The starting design was an antibody Fv whose VH and VL domains lay across the C-terminal helix and neighbouring N-terminus of the periplasmic divalent cation tolerance protein CutA. All structures and effects on binding were computed estimates, and none was measured.

CutA: MSFIAVYVTHPSNEEAKKICDILLNKKLIACYNLFPVENAYWWNGNIENSSETVSILKTAKWNWGKLKNEIKVIHSYKIPCIMKIEVEANEEYESWINETII

Starting Fv: VH: QVQLVQSGAEVKKPGASVKVSCKASGYTSGRRLFHWVRQAPGQRPEWMGWIVLDDGATKYSQKFQDRVNLTRDTSASTVFMELINLRFEDTAIYYCIRSIGGWPWGQGTLVTVSS VL: EIVLTQSPLSLPVTLGQPASISCRSSQDSDDDELDIELNWFQQRPGQSPRRLIYKESKRSSGVPDRFSGSGSGTDFTLRISRVEAEDIGVYYCMQIPRFLLTFGQGTRLEIK

A model of the two together, with the target as the first chain:
């Protein structure tokens, strides 16, 4: 049974971990990964550069709406990046994700 | 390699109860969720509910929620399905199913309700 | 409340001939939350069901390649390229909406 990865950007590792631990404790996600990123984006006609932390959240497909809404409530950004990515993984890992969050 | 071994066939009278066991082997870690279904003669399997062996969490089909109780013994790697107030239409083969890998099914437990 | 509808319900075949079984899901194709993977199970006489196909088209370990699955959305098909005597039994499609197991009516495959 497939699951989703949810890509979320955060201003720092500390804030990412705080948010991810809340989501994990609520069983909205089965697990998460954090990694630093370098950003480039258009702003007022210029390319801006910054750094952020990305979290990859792993959860069931049916949890998408609830997870997205919770992140919007607890995230420090007014408009955070929250992307759903459909994935295929080894079947044992898919089973583990789905069993974990029930 | 997960194997599910169920308790033996039972014959019951209307109004009695039955408790079917399902013992898992080859299981190692994580949350262990077990479904229960039944299959009346010539019918499709019908979902009754699930239980998590590790913490006892359950969900029941609306049809069965007033008559089914799912329990477990974590130390024995065993889950149980109890159906009360048996009726003739409860005659079926009852199966446990593990929700991992290839969806292994137990061998089934025939419960016959007759007067 | 997803309903799976199989066709045909009875399928007599001659050994060595192909067989085809259809399954339709009542899920709304516009509802992304109900895009639920389809599974196929085989139940031989007197045995527990075993999984043949998952994720519409993937064969489980140990399943002969004469079995294949196809389809998407609401319409799915199980095919047996050449029926063998061991293929006698009932075939069920199955979905797991919100961890509830939902089965089709079954298709009884019999040798003529």
């Amino acid at each position: 049974m497939s699951f989703i990865a949810v890509y979320v950007t955060h201003p720092s590792n500390e804030e990412a971990k705080k948010i991810c631990d809340i989501l994990l404790n609520k069983k909205l996600i089965a697990c998460y990964n954090l990694f630093p990123v370098e950003n480039a984006y258009w702003w007022n006609g210029n390319i801006e550069n910054s750094s952020e932390t990305v979290s990859i959240l792993k959860t069931a497909k049916w949890n998408w709406g609830k997870l997205k809404n919770e992140i919007k409530v607890i995230h420090s950004y007014k408009i955070p990046c929250i992307m759903k990515i459909e994935v295929e993984a080894n079947e044992e890992y898919e089973s583990w994700i789905n069993e974990t969050i029930i | 390699q997960v194997q599910l071994v169920q308790s033996g066939a039972e014959v019951k009278k209307p109004g009695a109860s039955v408790k079917v066991s399902c013992k898992a082997s080859g299981y190692t870690s994580g949350r262990r969720l077990f479904h229960w279904v039944r299959q009346a003669p010539g019918q499709r399997p019908e979902w009754m509910g699930w239980i998590v062996l590790d913490d006892g969490a359950t969900k029941y089909s609306q049809k069965f929620q007033d008559r089914v109780n799912l329990t477990r013994d974590t130390s024995a790697s065993t889950v149980f399905m109890e159906l009360i107030n048996l009726r003739f239409e409860d005659t079926a083969i009852y199966y446990c199913i593990r929700s991992i890998g290839g969806w292994p099914w137990g061998q089934g437990t025939l419960v016959t309700v007759s007067s | 409340e997803i309903v799976l509808t199989q066709s045909p319900l009875s399928l007599p075949v001659t050994l060595g001939q192909p067989a085809s079984i259809s399954c339709r899901s009542s899920q709304d194709s516009d509802d992304d939350e109900l895009d639920i993977e389809l599974n196929w199970f085989q139940q031989r006489p007197g045995q527990s069901p075993r999984r043949l196909i998952y994720k519409e088209s993937k064969r489980s370990s140990g399943v002969p390649d004469r079995f294949s699955g196809s389809g998407s959305g609401t319409d799915f098909t199980l095919r047996i390229s050449r029926v063998e005597a061991e293929d006698i039994g009932v075939y069920y499609c199955m979905q797991i909406p919100r961890f509830l197991l939902t089965f089709g009516q079954g298709t009884r495959l019999e040798i003529k």

Numbering was sequential along each chain; binder residues are marked VH or VL, and unmarked residues belong to CutA. VH Arg98, Ser99 and Leu33 converged on Glu99, while VL Arg51, Lys55 and Lys58 paired with Glu91, Glu94 and Glu88, respectively. Each candidate was built on the template, the best design so far.

Candidate 1 carried VH p.Arg31Gln and p.Arg32Gln with VL p.Tyr54Thr. VH Arg31 had contacted Thr100 and hydrogen-bonded to the Glu99 and Ile102 backbones, VH Arg32 had grazed Glu99, and VL Tyr54 had rested on Glu91. Predicted affinity was lower than the template's. No reliable pose emerged, but less positive charge may have suited this acidic helix poorly.

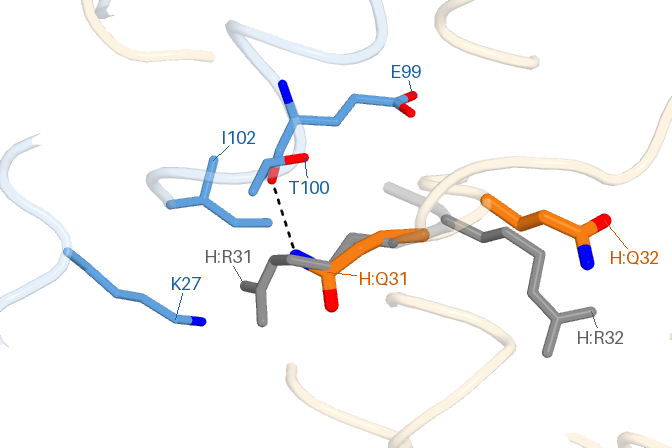
VH p.Arg31Gln and p.Arg32Gln near Lys27, Glu99 and Ile102, with old side chains gray, new ones orange and target residues blue. Throughout, dashed lines are the polar contacts of just the one model drawn; the description keeps to bonds found in a majority of the models.

Candidate 2 combined VL p.Lys55Arg, at the Glu94 salt bridge, with VL p.Phe99Val, whose ring had contacted Met1, Trp62, Asn98 and Ile102. It was predicted to bind worse and was dropped. Its placement was uncertain, though valine plausibly covered less of that largely nonpolar patch.

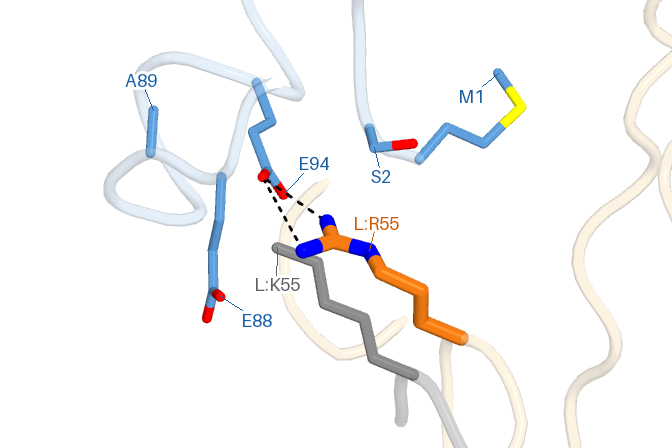
VL p.Lys55Arg with Glu88, Ala89 and Glu94.

Candidate 3 paired VH p.Tyr27Trp, at a position without steady contact, with VL p.Phe99Asn on that same patch. The predicted consequence was preserved binding, and the template stayed. VL Asn99 retained only Ile102, and VH Trp27 skimmed Glu92. New contacts, VL Asp32 with Lys84 and VL Asp35 with Trp62, may have compensated.

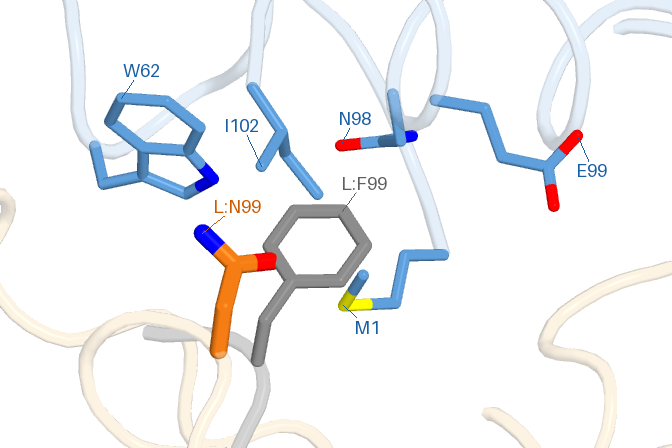
VL p.Phe99Asn with Met1, Trp62, Asn98 and Ile102.

Candidate 4 carried VH p.Arg98Lys and p.Ile100Val with VL p.Glu37Tyr. The original residues had, respectively, formed a salt bridge with Glu99, leaned on Ser95, and contacted Met1 while hydrogen-bonding to Ser2. Modelled affinity was lower. Without a dependable pose, the cause remained unresolved.

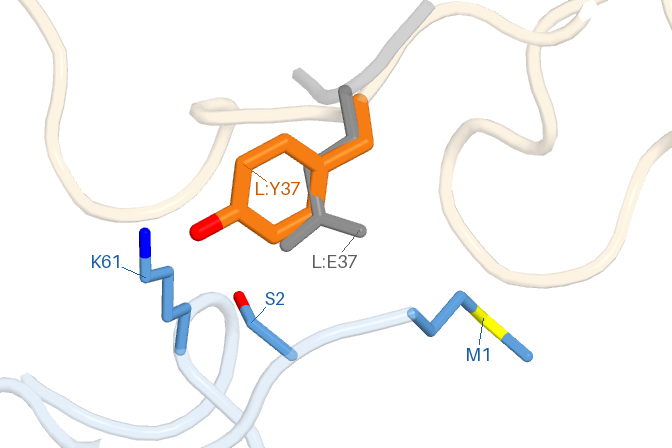
VL p.Glu37Tyr with Met1, Ser2 and Lys61.

Candidate 5 introduced VH p.Arg31Glu at the helix end, VH p.Gly102Leu where glycine had brushed Glu91, and VL p.Tyr54Glu where the ring had covered Glu91. It was dropped, with far worse predicted binding. The pose was uncertain, but two added carboxylates could have been repelled by the target's glutamates.

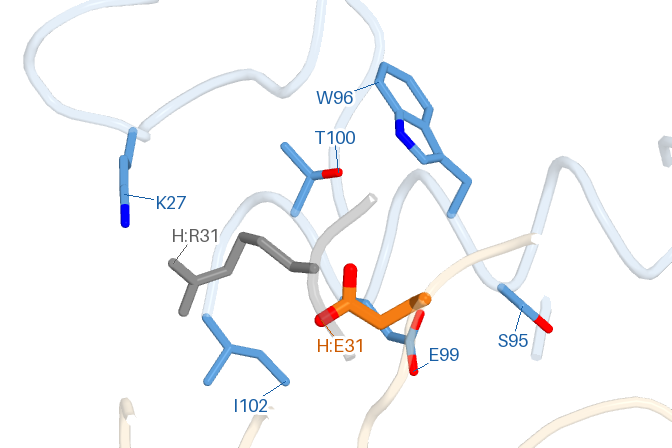
VH p.Arg31Glu, superimposed on the template's pose, with Lys27, Glu99, Thr100 and Ile102.

Candidate 6 combined VH p.Gly101Pro, whose backbone had hydrogen-bonded to Ser95, with VL p.Phe99Tyr on the Met1–Ile102 patch. The predicted consequence was strengthened binding, and it became the template. VH Pro101 settled against Glu91 and Glu92, while VL Tyr99 kept the ring contacts and added hydrogen bonds to Asn98. VL Arg98 reached Trp62, although VH Ile100 loosened from Ser95. Either the stiffer loop or the new hydroxyl could have helped.

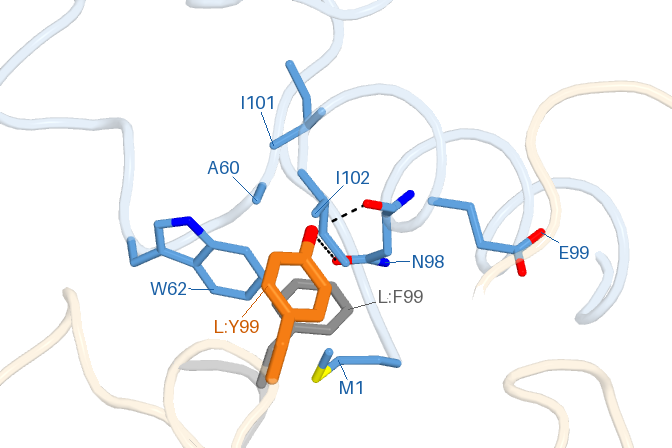
VL p.Phe99Tyr with Met1, Trp62, Asn98 and Ile102.

Candidate 7 carried VH p.Arg98Gly at the Glu99 salt bridge, VL p.Arg98Lys against Trp62, and VL p.Tyr99Ile at the Asn98 hydrogen bonds. Predicted affinity was far lower. VL Lys98 still met Trp62, but VL Ile99 kept only Met1 and Ile102. Glu99 lost both its salt bridge and its hydrogen bond to VH Leu33, suggesting that an anchor had been disrupted.

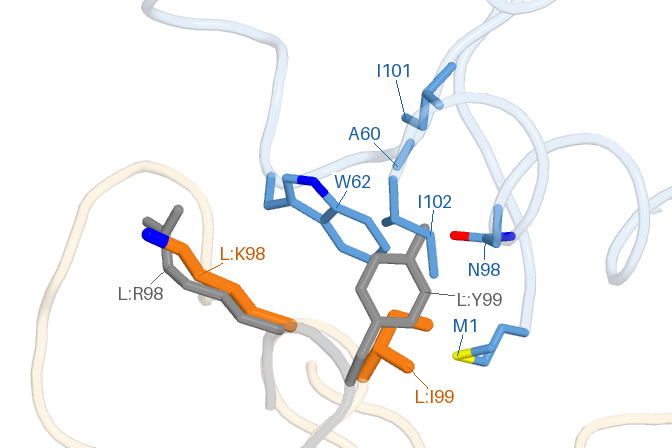
VL p.Tyr99Ile and p.Arg98Lys with Met1, Trp62, Asn98 and Ile102.

Candidate 8 changed the partners of Glu99 and Asn98 through VH p.Arg98His and VL p.Tyr99Trp. It was predicted to bind far worse and was discarded. VL Trp99 contacted Asn98, Glu99 and Ile102 but neither Met1 nor Trp62, and VL Arg98 also left Trp62. Neither VH His98 nor VH Leu33 held Glu99; the short, mostly neutral histidine was probably a poor substitute for arginine.

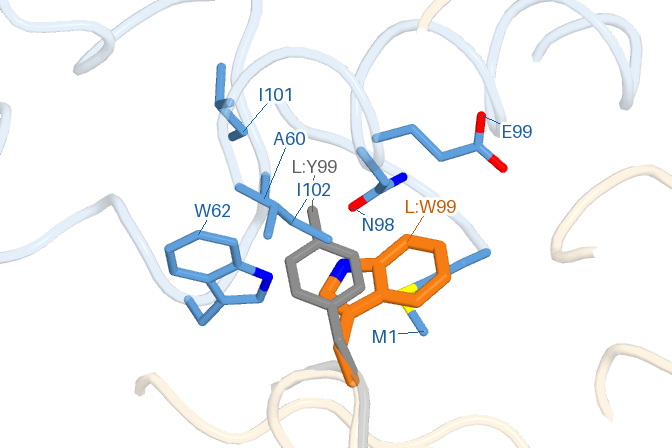
VL p.Tyr99Trp with Met1, Trp62, Asn98, Glu99 and Ile102.

Candidate 9 altered the same two contacts with VH p.Arg98Tyr and VL p.Tyr99Thr. The computed consequence was greatly weakened binding. No trustworthy pose was found, but tyrosine offered Glu99 no countercharge, and threonine had little surface for packing.

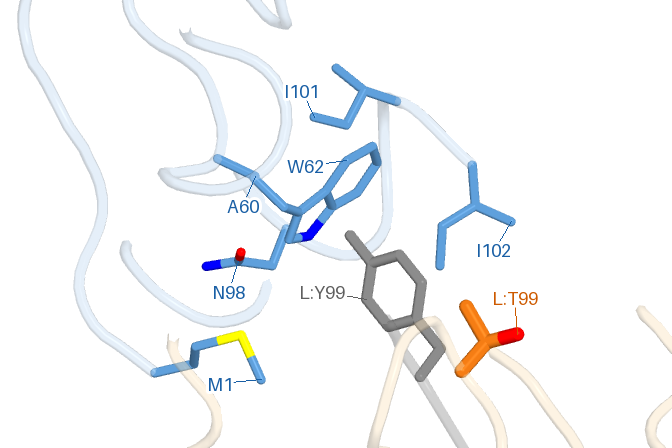
VL p.Tyr99Thr with Met1, Trp62, Asn98 and Ile102.

Candidate 10 carried VH p.Arg31Lys at the Glu99 and Ile102 backbone contacts, VL p.Asp32Ile at a then unengaged position, and VL p.Glu37Gln beside Met1 and Ser2. Expected affinity was lower. VL Ile32 grazed Lys61 and Trp62, and VL Gln37 left Ser2 to hydrogen-bond with the Met1 backbone. VH Lys31 touched Glu99 but lost both backbone bonds, suggesting that charge alone could not replace arginine's branched donor group.

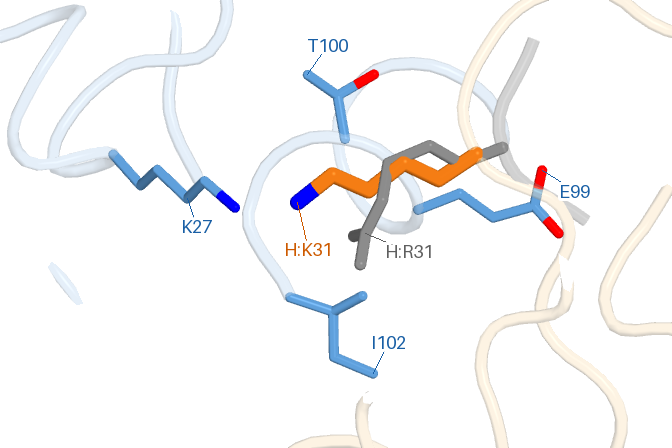
VH p.Arg31Lys with Lys27, Glu99, Thr100 and Ile102.

Candidate 11 introduced VH p.Ser99Leu and p.Ile100Leu with VL p.Lys55Gly. The serine had hydrogen-bonded to Glu99, the isoleucine had skimmed Ser95 and Glu99, and the lysine had paired with Glu94. Predicted binding showed neither gain nor loss, so the template stayed. The VH Leu99 backbone bonded to Ser95, VH Leu100 remained marginal, and VL Glu37 paired with Lys61. The lost interactions were apparently dispensable or offset.

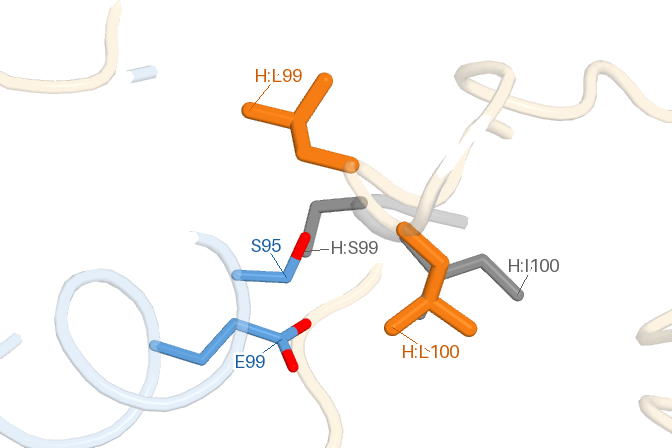
VH p.Ser99Leu and p.Ile100Leu with Ser95 and Glu99.

Candidate 12 combined VH p.Pro101Gly against Glu91 and Glu92, VL p.Asp30Asn away from steady contact, and VL p.Tyr99Phe at Asn98. The modelled consequence was weakened binding. VH Gly101 regained its Ser95 bond, but the proline packing, the Asn98 hydrogen bonds and the hold of VH Leu33 on Glu99 disappeared. Reversing both earlier mutations had presumably undone their joint benefit.

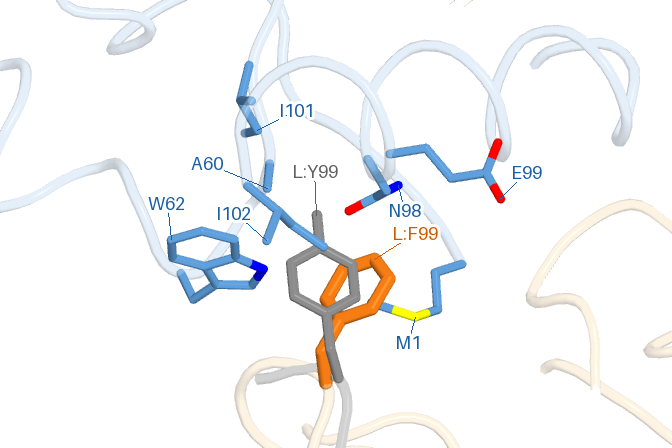
VL p.Tyr99Phe with Met1, Trp62, Asn98 and Ile102.

Candidate 13 carried VH p.Ser29Pro and VL p.Pro97Met, both at positions without steady contact, plus VL p.Tyr99Phe at the Asn98 hydrogen bonds. Predicted affinity was far higher, and it became the template. VH Pro29 only brushed Trp96, VL Met97 remained unengaged, and VL Phe99 contacted Met1, Asn98, Glu99 and Ile102. VL Asp32 gained a salt bridge to Lys61, despite nearby Glu86, and VL Asp35 also met Lys61, while VH Ser99 released Glu99. Direct contacts explained little; exchanging prolines may have reshaped the loops.

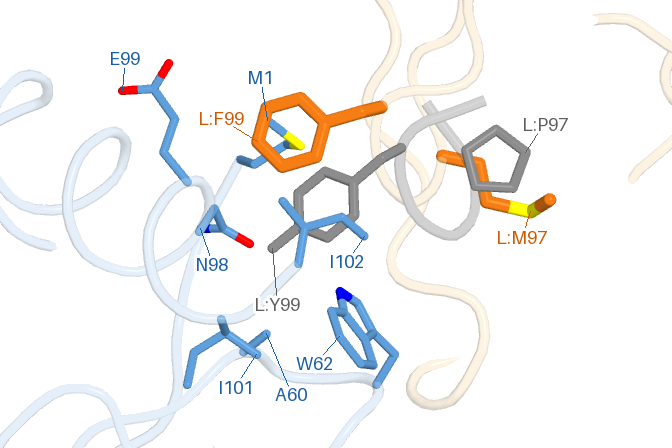
VL p.Tyr99Phe and p.Pro97Met with Met1, Asn98, Glu99 and Ile102.

Candidate 14 paired VH p.Pro101Ser, against Glu91 and Glu92, with VL p.Asp32Glu at the Lys61 salt bridge. It was expected to bind worse and was dropped. VH Ser101 hydrogen-bonded to Glu91 but lost Glu92, and the longer VL Glu32 switched to Lys84. These polar contacts perhaps failed to replace proline's rigidity or the Lys61 pairing.

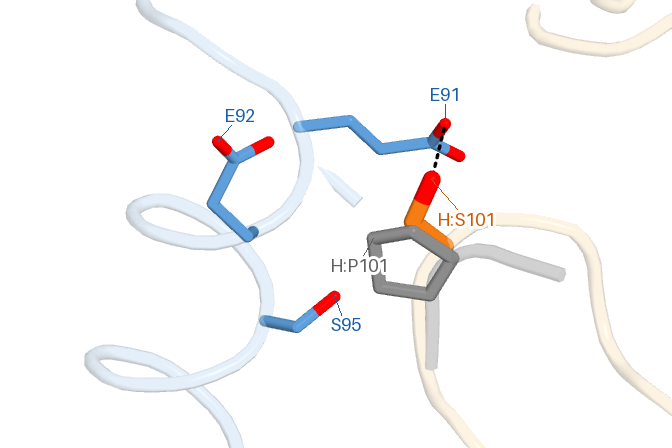
VH p.Pro101Ser with Glu91, Glu92 and Ser95.

Candidate 15 carried VH p.Asp55Gly and p.Ile100Val, which had lightly touched Lys27 and Ser95/Glu99, respectively, with VL p.Tyr54Gln over Glu91. The predicted consequence was weakened binding. VH Gly55 made no steady contact, VH Val100 stayed marginal, and VL Gln54 scarcely reached Glu91. Losing the aromatic packing, together with the bond from VH Arg31 to the Glu99 backbone, was a plausible cause.

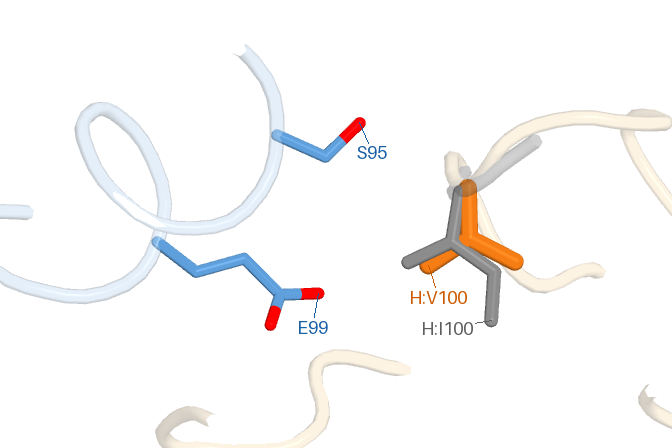
VH p.Ile100Val with Ser95 and Glu99.

Candidate 16 combined VH p.Pro29Leu at the edge of Trp96 with VL p.Phe99His on Met1, Asn98, Glu99 and Ile102. Computed affinity was lower. VL His99 hydrogen-bonded to the Asn98 backbone but lost its other partners, and VH Leu29 made only glancing contacts. VH Arg31 lost both backbone bonds, possibly because its loop had become less constrained.

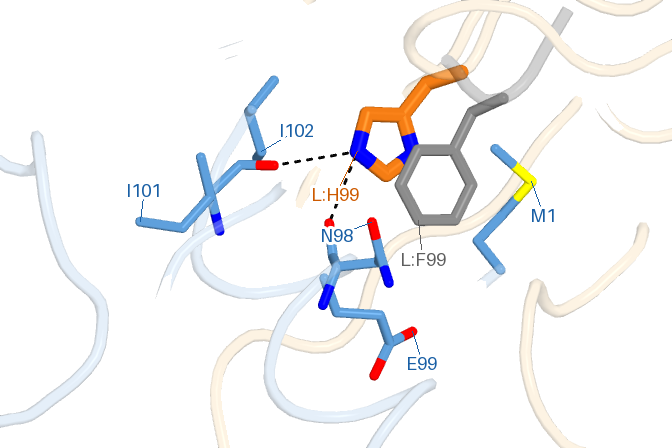
VL p.Phe99His with Met1, Asn98, Glu99 and Ile102.

Candidate 13 was the best overall, with a confidently modelled interface and far better predicted binding than the starting design. It retained VH p.Ser29Pro, VH p.Gly101Pro and VL p.Pro97Met, while VL position 99 had returned to phenylalanine.

Final Fv: VH: QVQLVQSGAEVKKPGASVKVSCKASGYTPGRRLFHWVRQAPGQRPEWMGWIVLDDGATKYSQKFQDRVNLTRDTSASTVFMELINLRFEDTAIYYCIRSIPGWPWGQGTLVTVSS VL: EIVLTQSPLSLPVTLGQPASISCRSSQDSDDDELDIELNWFQQRPGQSPRRLIYKESKRSSGVPDRFSGSGSGTDFTLRISRVEAEDIGVYYCMQIMRFLLTFGQGTRLEIK

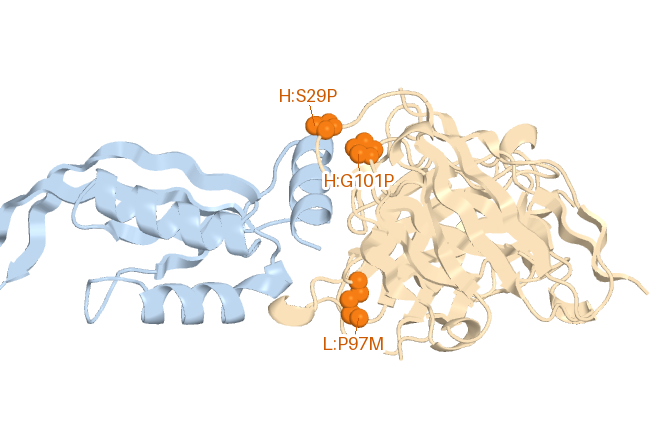
The final complex, with CutA pale blue, the Fv pale orange and side chains differing from the start as orange spheres.

The predictions favored arginine at VH 98 for the Glu99 carboxylate and at VH 31 for the Glu99 and Ile102 backbones. They favored VH Pro101 and VL Tyr54 against Glu91, basic VL residues facing Glu88 and Glu91, and VL Asp32 near Lys61. Phenylalanine or tyrosine at VL 99 suited the Met1–Ile102 patch, although one asparagine candidate was tolerated. VH Pro29 and VL Met97 accompanied the large predicted gain, perhaps through loop shape. The predictions disfavored replacing either VH arginine, even with lysine, removing the VL Tyr54 ring, altering VL Glu37 beside the N-terminus, or adding carboxylates toward the acidic helix. Because mutations were always combined, each preference remained an inference.